Interviewer: The target is an HTH merR-type domain-containing protein from Bacillota.

Target sequence: MTLLEMSREYGASAEIIHARVVELRAMERAQTDGEAARRLRRRVAELMPMWREMRELAALTARYYERSYHKNEKYTL

Starting binder: MIDFSAMSPEEAIEVIGRLLDEADLSELKREFIRRSFEHLARYVREGEPNPPGLQELFEYFVAMLEAQ

Predicted complex (target, then binder):
Amino acid sequence: MTLLEMSREYGASAEIIHARVVELRAMERAQTDGEAARRLRRRVAELMPMWREMRELAALTARYYERSYHKNEKYTL
Amino acid sequence: MIDFSAMSPEEAIEVIGRLLDEADLSELKREFIRRSFEHLARYVREGEPNPPGLQELFEYFVAMLEAQ
């Protein structure tokens, strides 16, 4: 597994979390039961920090891949 | 606190895995963090020789667990 592949996996994880957040927000908007709506809001609140962490891991691993790839690339300039 | 530079990458993965198992997390949070951790574990086991960025990634995971 390369750093690029790892970055893609974290990006895919972020997309999965984001899709779930969108789903939960739509379900919350459709709720007429206040307790059910509050439960959905709590789940969204749990997922948002994790979405941010996956995006940060994707960015971090991509940056290390760029540095690794850049070392192997020779500039003629 | 944890000095990952004093241990092998495989030992670091075992340490982080134990921290994850022992962390006081909701089942939802644990599931997502474990999936993310398994990508790092595969990178250690199946990655390129002398893989870059491991120290920083190990430290990132510990900080993430401590922020929960």

The structures are computed rather than measured, so every binding effect is a prediction.

Would swapping binder Leu40 to Phe make binding weaker or stronger?

Designer: Weaker, most likely. Leu40, in the binder's second helix, rests against target Met6. With Phe, no reliable complex emerges, perhaps because the ring fits poorly there.

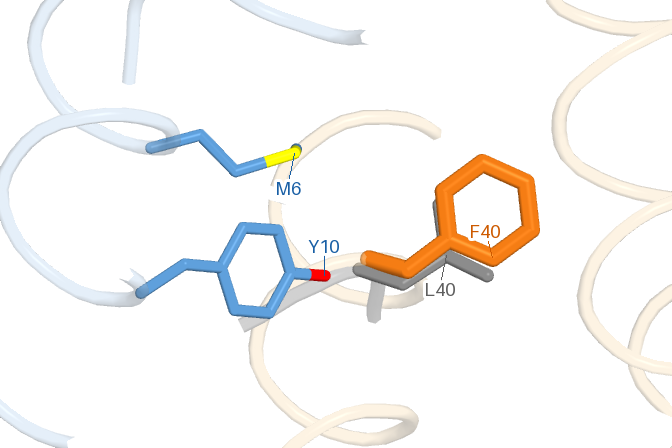
Binder Leu40 to Phe, with the old side chain gray, the new one orange, and target Met6 and Tyr10 blue. These views use one predicted model apiece and draw its polar contacts as dashes; some don't hold up in repeat predictions, and the text doesn't count them.

Interviewer: Is binder Phe61 to Met better, worse, or the same for binding?

Designer: Worse, by prediction. Phe61, in the third helix, touches target Leu57. Met is also hydrophobic but more flexible, and this variant has no dependable placement on the target.

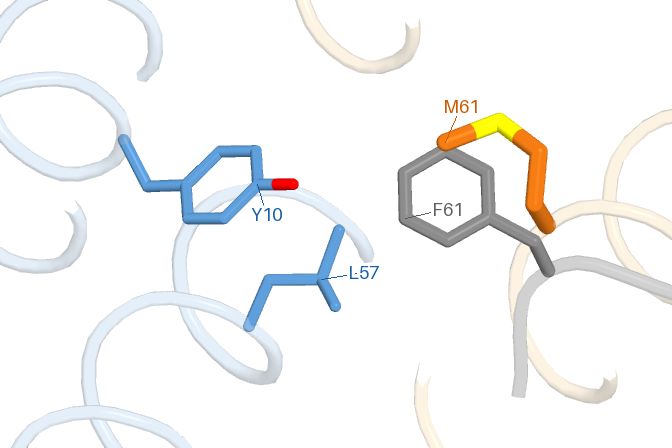
Binder Phe61 to Met, with target Tyr10 and Leu57.

Interviewer: Should I worry about binder Tyr43 to Ile?

Designer: Yes, binding is predicted to worsen. This second-helix tyrosine lies against target Met1, Leu3 and Met6. Ile branches close to the backbone and may sit awkwardly, though the complex is too uncertain to show that.

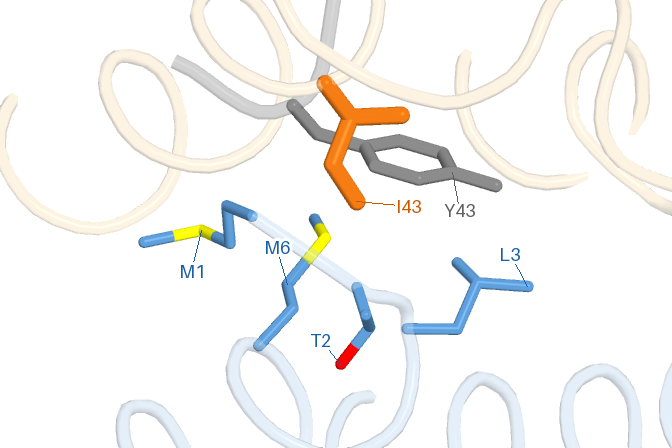
Binder Tyr43 to Ile, with target Met1, Leu3 and Met6.

Interviewer: Does binder Phe61 to Leu weaken or strengthen the association?

Designer: It is predicted to weaken it, leaving the binder's placement uncertain. Since neither Leu nor Met can stand in for Phe, the surface at target Leu57 may prefer a flat ring.

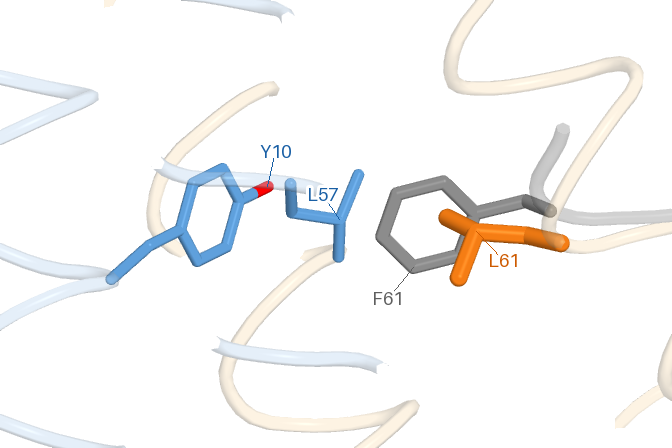
Binder Phe61 to Leu, overlaid on the earlier pose, with target Tyr10 and Leu57.

Interviewer: Would binder Leu57 to Ala bind more weakly or more strongly?

Designer: More weakly, I expect. This third-helix leucine reaches target Met6 and Thr61. Ala is probably too short to fill that space, and no trustworthy complex forms.

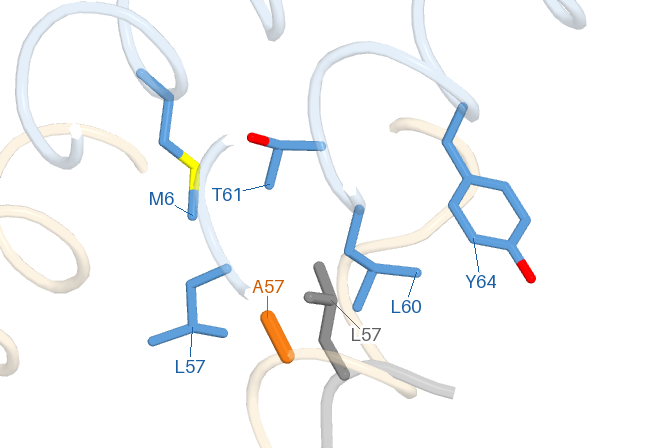
Binder Leu57 to Ala, with target Met6, Leu57 and Thr61.

Interviewer: Is binder Leu40 to Tyr better, worse, or the same?

Designer: Worse, in the prediction, with no clear bound arrangement. Both Phe and Tyr fall short, suggesting that the space by target Met6 suits a smaller, nonaromatic side chain.

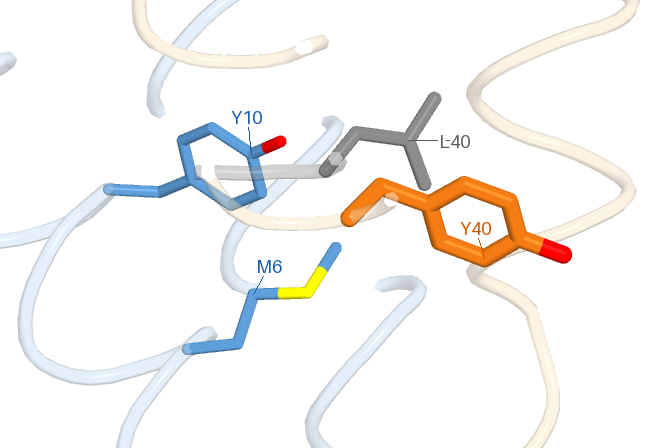
Binder Leu40 to Tyr, overlaid on the earlier pose, with target Met6 and Tyr10.

Interviewer: Is binder Tyr43 to Trp cause for concern?

Designer: Yes, predicted binding drops. The larger ring may crowd target Met1, Leu3 and Met6, but its contacts cannot be read reliably. The starting design remains the running best.

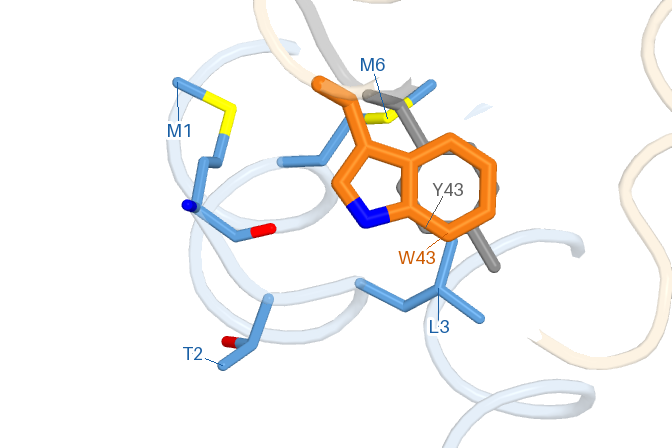
Binder Tyr43 to Trp, with target Met1, Leu3 and Met6.

Interviewer: Does binder Tyr60 to Arg weaken or strengthen the association?

Designer: It strengthens the modeled association. From the third helix, Tyr60 hydrogen-bonds to target Glu53 and Glu56 and touches target Leu57 and Leu60. Arg gives up the Leu60 contact but forms salt bridges with both glutamates, and that charge pairing probably explains the gain. Nearby, binder Glu56 now hydrogen-bonds to target Tyr64. Arg60 carries forward.

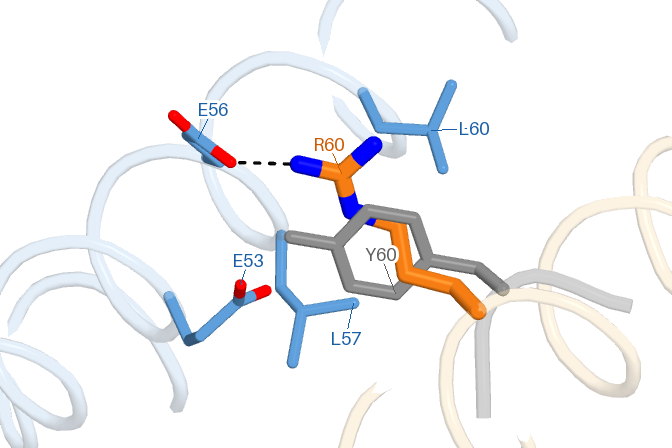
Binder Tyr60 to Arg, with target Glu53, Glu56, Leu57 and Leu60.

Interviewer: Would binder Gly53 to Leu bind more weakly than the running best, or more strongly?

Designer: More strongly, by prediction. Gly53, in the third helix, only grazes target Tyr64, whereas Leu nestles against target Leu3 and Tyr64. Binder Pro52 loses its contact with that leucine, but Leu53 plausibly fills a hydrophobic gap and steadies the helix. It stays.

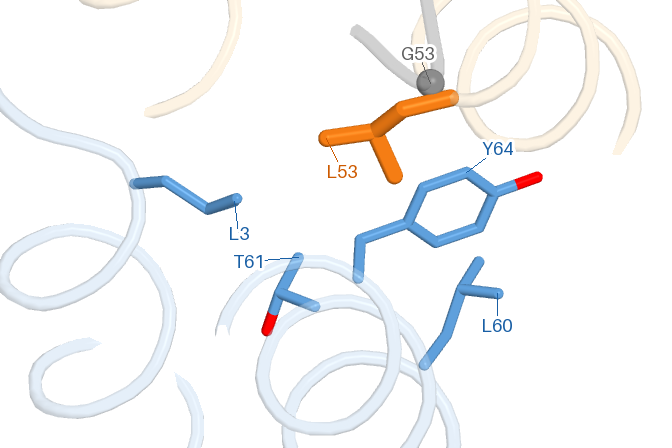
Binder Gly53 to Leu, with target Leu3, Leu60 and Tyr64.

Interviewer: Is binder Ser36 to Val plus Tyr43 to Ile better, worse, or the same?

Designer: Far worse, as modeled. Ser36, in the second helix, touches target Tyr10 and Met54, with a backbone hydrogen bond to the former, while binder Tyr43 covers target Thr2, Leu3 and Met6. The variant has no convincing bound position. Ile43 alone hurts in the starting design, but Val36's share is unknown.

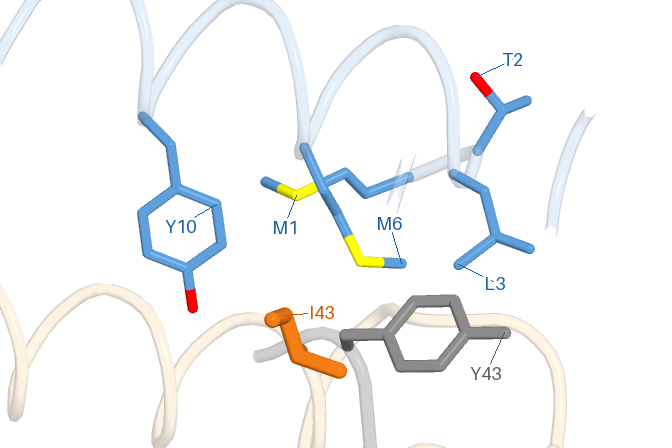
Binder Tyr43 to Ile, with target Thr2, Leu3, Met6 and Tyr10.

Interviewer: Should I worry about binder Ser36 to Trp together with Leu53 to Met?

Designer: Yes, binding is predicted to worsen greatly, and the complex becomes uncertain. Trp may crowd target Tyr10 and Met54, or Met may fit target Leu3 and Tyr64 less snugly. Their effects cannot be separated.

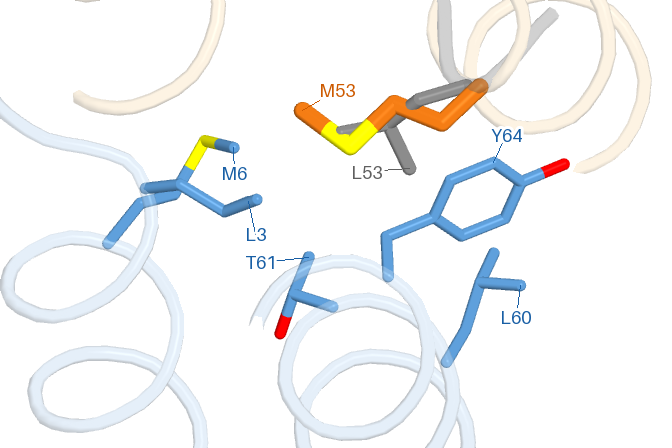
Binder Leu53 to Met, overlaid on the earlier pose, with target Leu3 and Tyr64.

Interviewer: Does binder Leu28 to Asp weaken or strengthen the association?

Designer: It is predicted to strengthen it. Leu28, early in the second helix, touches target Leu47. Asp keeps that contact and adds salt bridges to target Arg20 and Arg43, while binder Glu31 also pairs with target Arg20. These attractions seem to outweigh the like charge of nearby target Glu46. Asp28 joins the running best.

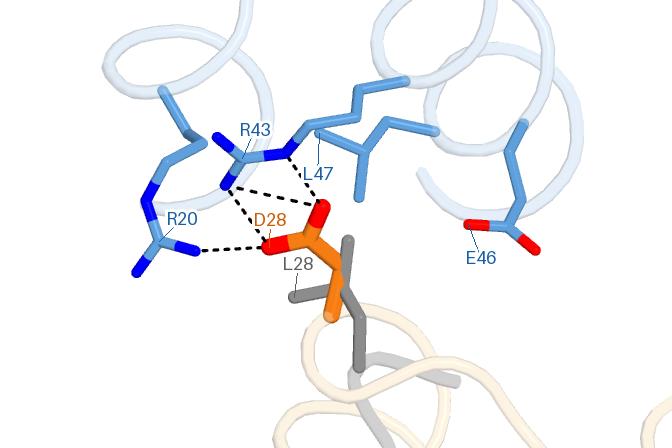
Binder Leu28 to Asp, with target Arg20, Arg43, Glu46 and Leu47.

Interviewer: Would binder Ile33 to Leu with Glu56 to Ile make binding weaker or stronger?

Designer: Stronger, as computed. In the second helix, Leu33 meets target Met50 just as Ile does. In the third, binder Glu56 touches target Leu60 and hydrogen-bonds to target Tyr64, while Ile hardly reaches either. Binder His39 gains a hydrogen bond to target Glu9, and binder Ser36 loses its steady contacts. These changes don't clearly explain the gain, and neither swap earns sole credit. Both carry forward.

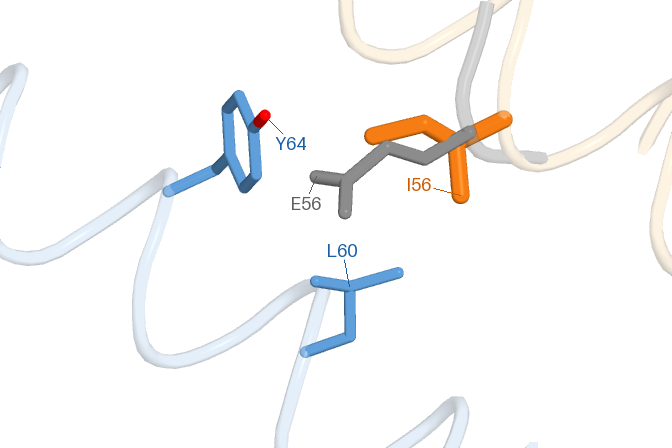
Binder Glu56 to Ile, with target Leu60 and Tyr64.

Interviewer: Is binder Ser26 to Asn plus Phe32 to Leu better, worse, or the same?

Designer: Worse, by prediction. Asn26, in a loop, preserves the hydrogen bond to target Glu46. Phe32, in the second helix, spans target Ile16, Ile17, Arg20 and Leu47; Leu keeps the isoleucines but trades the other two for Met50. Binder Glu31 also loses its salt bridge. Losing the ring is a plausible cause, though not an isolated one.

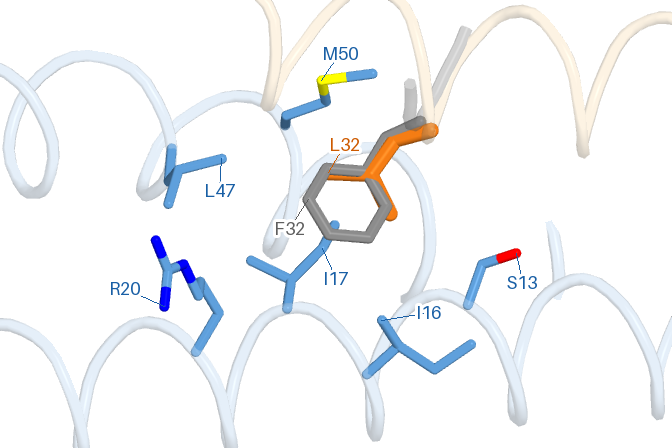
Binder Phe32 to Leu, with target Ile16, Ile17, Arg20, Leu47 and Met50.

Interviewer: Is binder Ser36 to Glu cause for concern?

Designer: No, predicted binding is about the same. Ser36 now only brushes target Tyr10 and Met54. Glu contacts that methionine and hydrogen-bonds to target Ser13, gains perhaps offset by the cost of shielding a charge from water. Ser36 stays.

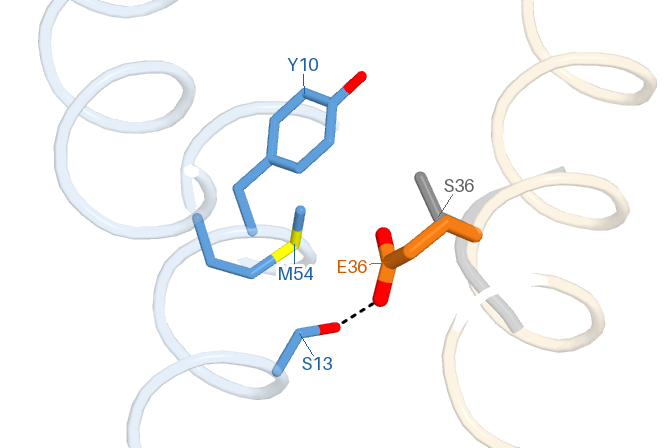
Binder Ser36 to Glu, with target Tyr10, Ser13 and Met54.

Interviewer: Does binder Arg60 to Tyr weaken or strengthen the association?

Designer: It greatly weakens the modeled association. Tyr touches target Glu53 and Leu57 and hydrogen-bonds to target Glu56, but both salt bridges vanish, as does one between binder Arg35 and target Glu9. This again suggests that the acidic pair wants a positive partner, and Arg60 remains.

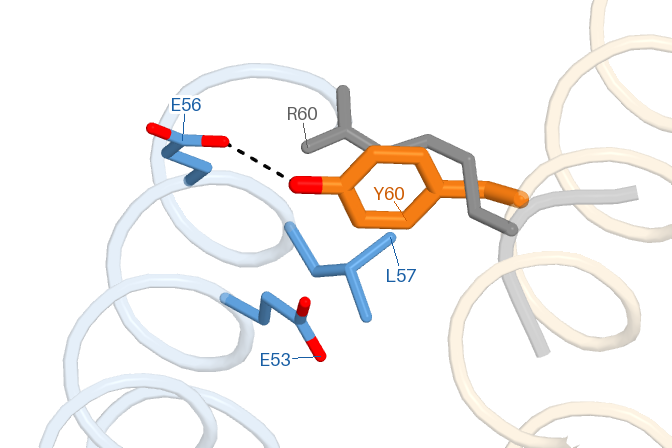
Binder Arg60 to Tyr, with target Glu53, Glu56 and Leu57.

Interviewer: Would binder Tyr43 to Ala with Glu66 to Gln make binding weaker or stronger?

Designer: Probably neither; the predictions are roughly equal. Ala43 keeps target Met1 and Met6 but loses Leu3. Binder position 66, in the third helix, makes no lasting contact either way. The tyrosine ring seems dispensable in this setting, so Ile and Trp may suffer from their shapes rather than from its absence. Neither swap is kept.

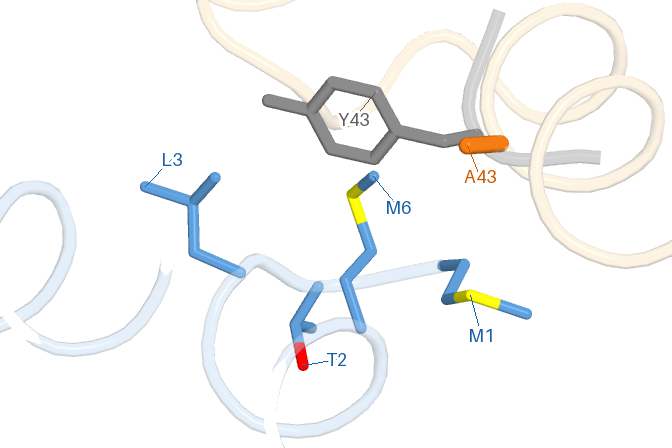
Binder Tyr43 to Ala, with target Met1, Leu3 and Met6.

Interviewer: Which design is best overall?

Designer: The binder combining Leu28 to Asp, Ile33 to Leu, Gly53 to Leu, Glu56 to Ile and Tyr60 to Arg. It is predicted to bind far better than the start, with a confidently modeled interface.

Final sequence: MIDFSAMSPEEAIEVIGRLLDEADLSEDKREFLRRSFEHLARYVREGEPNPPLLQILFERFVAMLEAQ

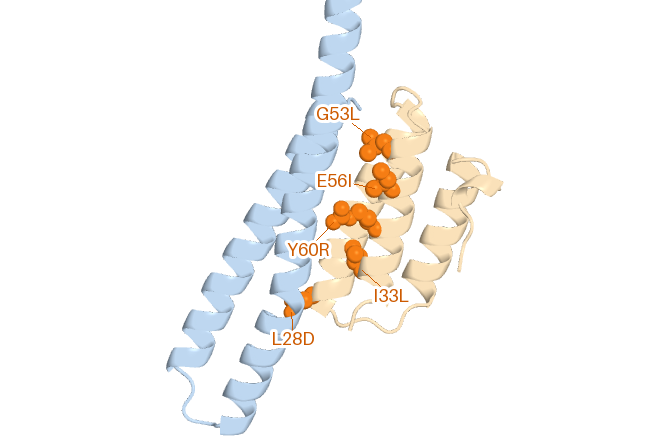
The final complex, with the target pale blue, the binder pale orange, and side chains that differ from the start as orange spheres.

Interviewer: What does this target want from a binder?

Designer: The predictions favor matched charges around hydrophobic contacts. Binder Arg60 pairs with target Glu53 and Glu56, and binder Asp28 with target Arg20 and Arg43. Binder Leu53 covers target Leu3 and Tyr64, and binder Phe32 probably helps by spanning target Ile16, Ile17 and Leu47. Binder Leu33 and Ile56 are supported only as a pair.

On the binder, the predictions also favor keeping Leu40 over Phe or Tyr, Leu57 over Ala, and Phe61 over Met or Leu. They argue against Tyr at 60 and Ile or Trp at 43, and, less certainly because other swaps accompany them, against Leu at 32 and Val or Trp at 36.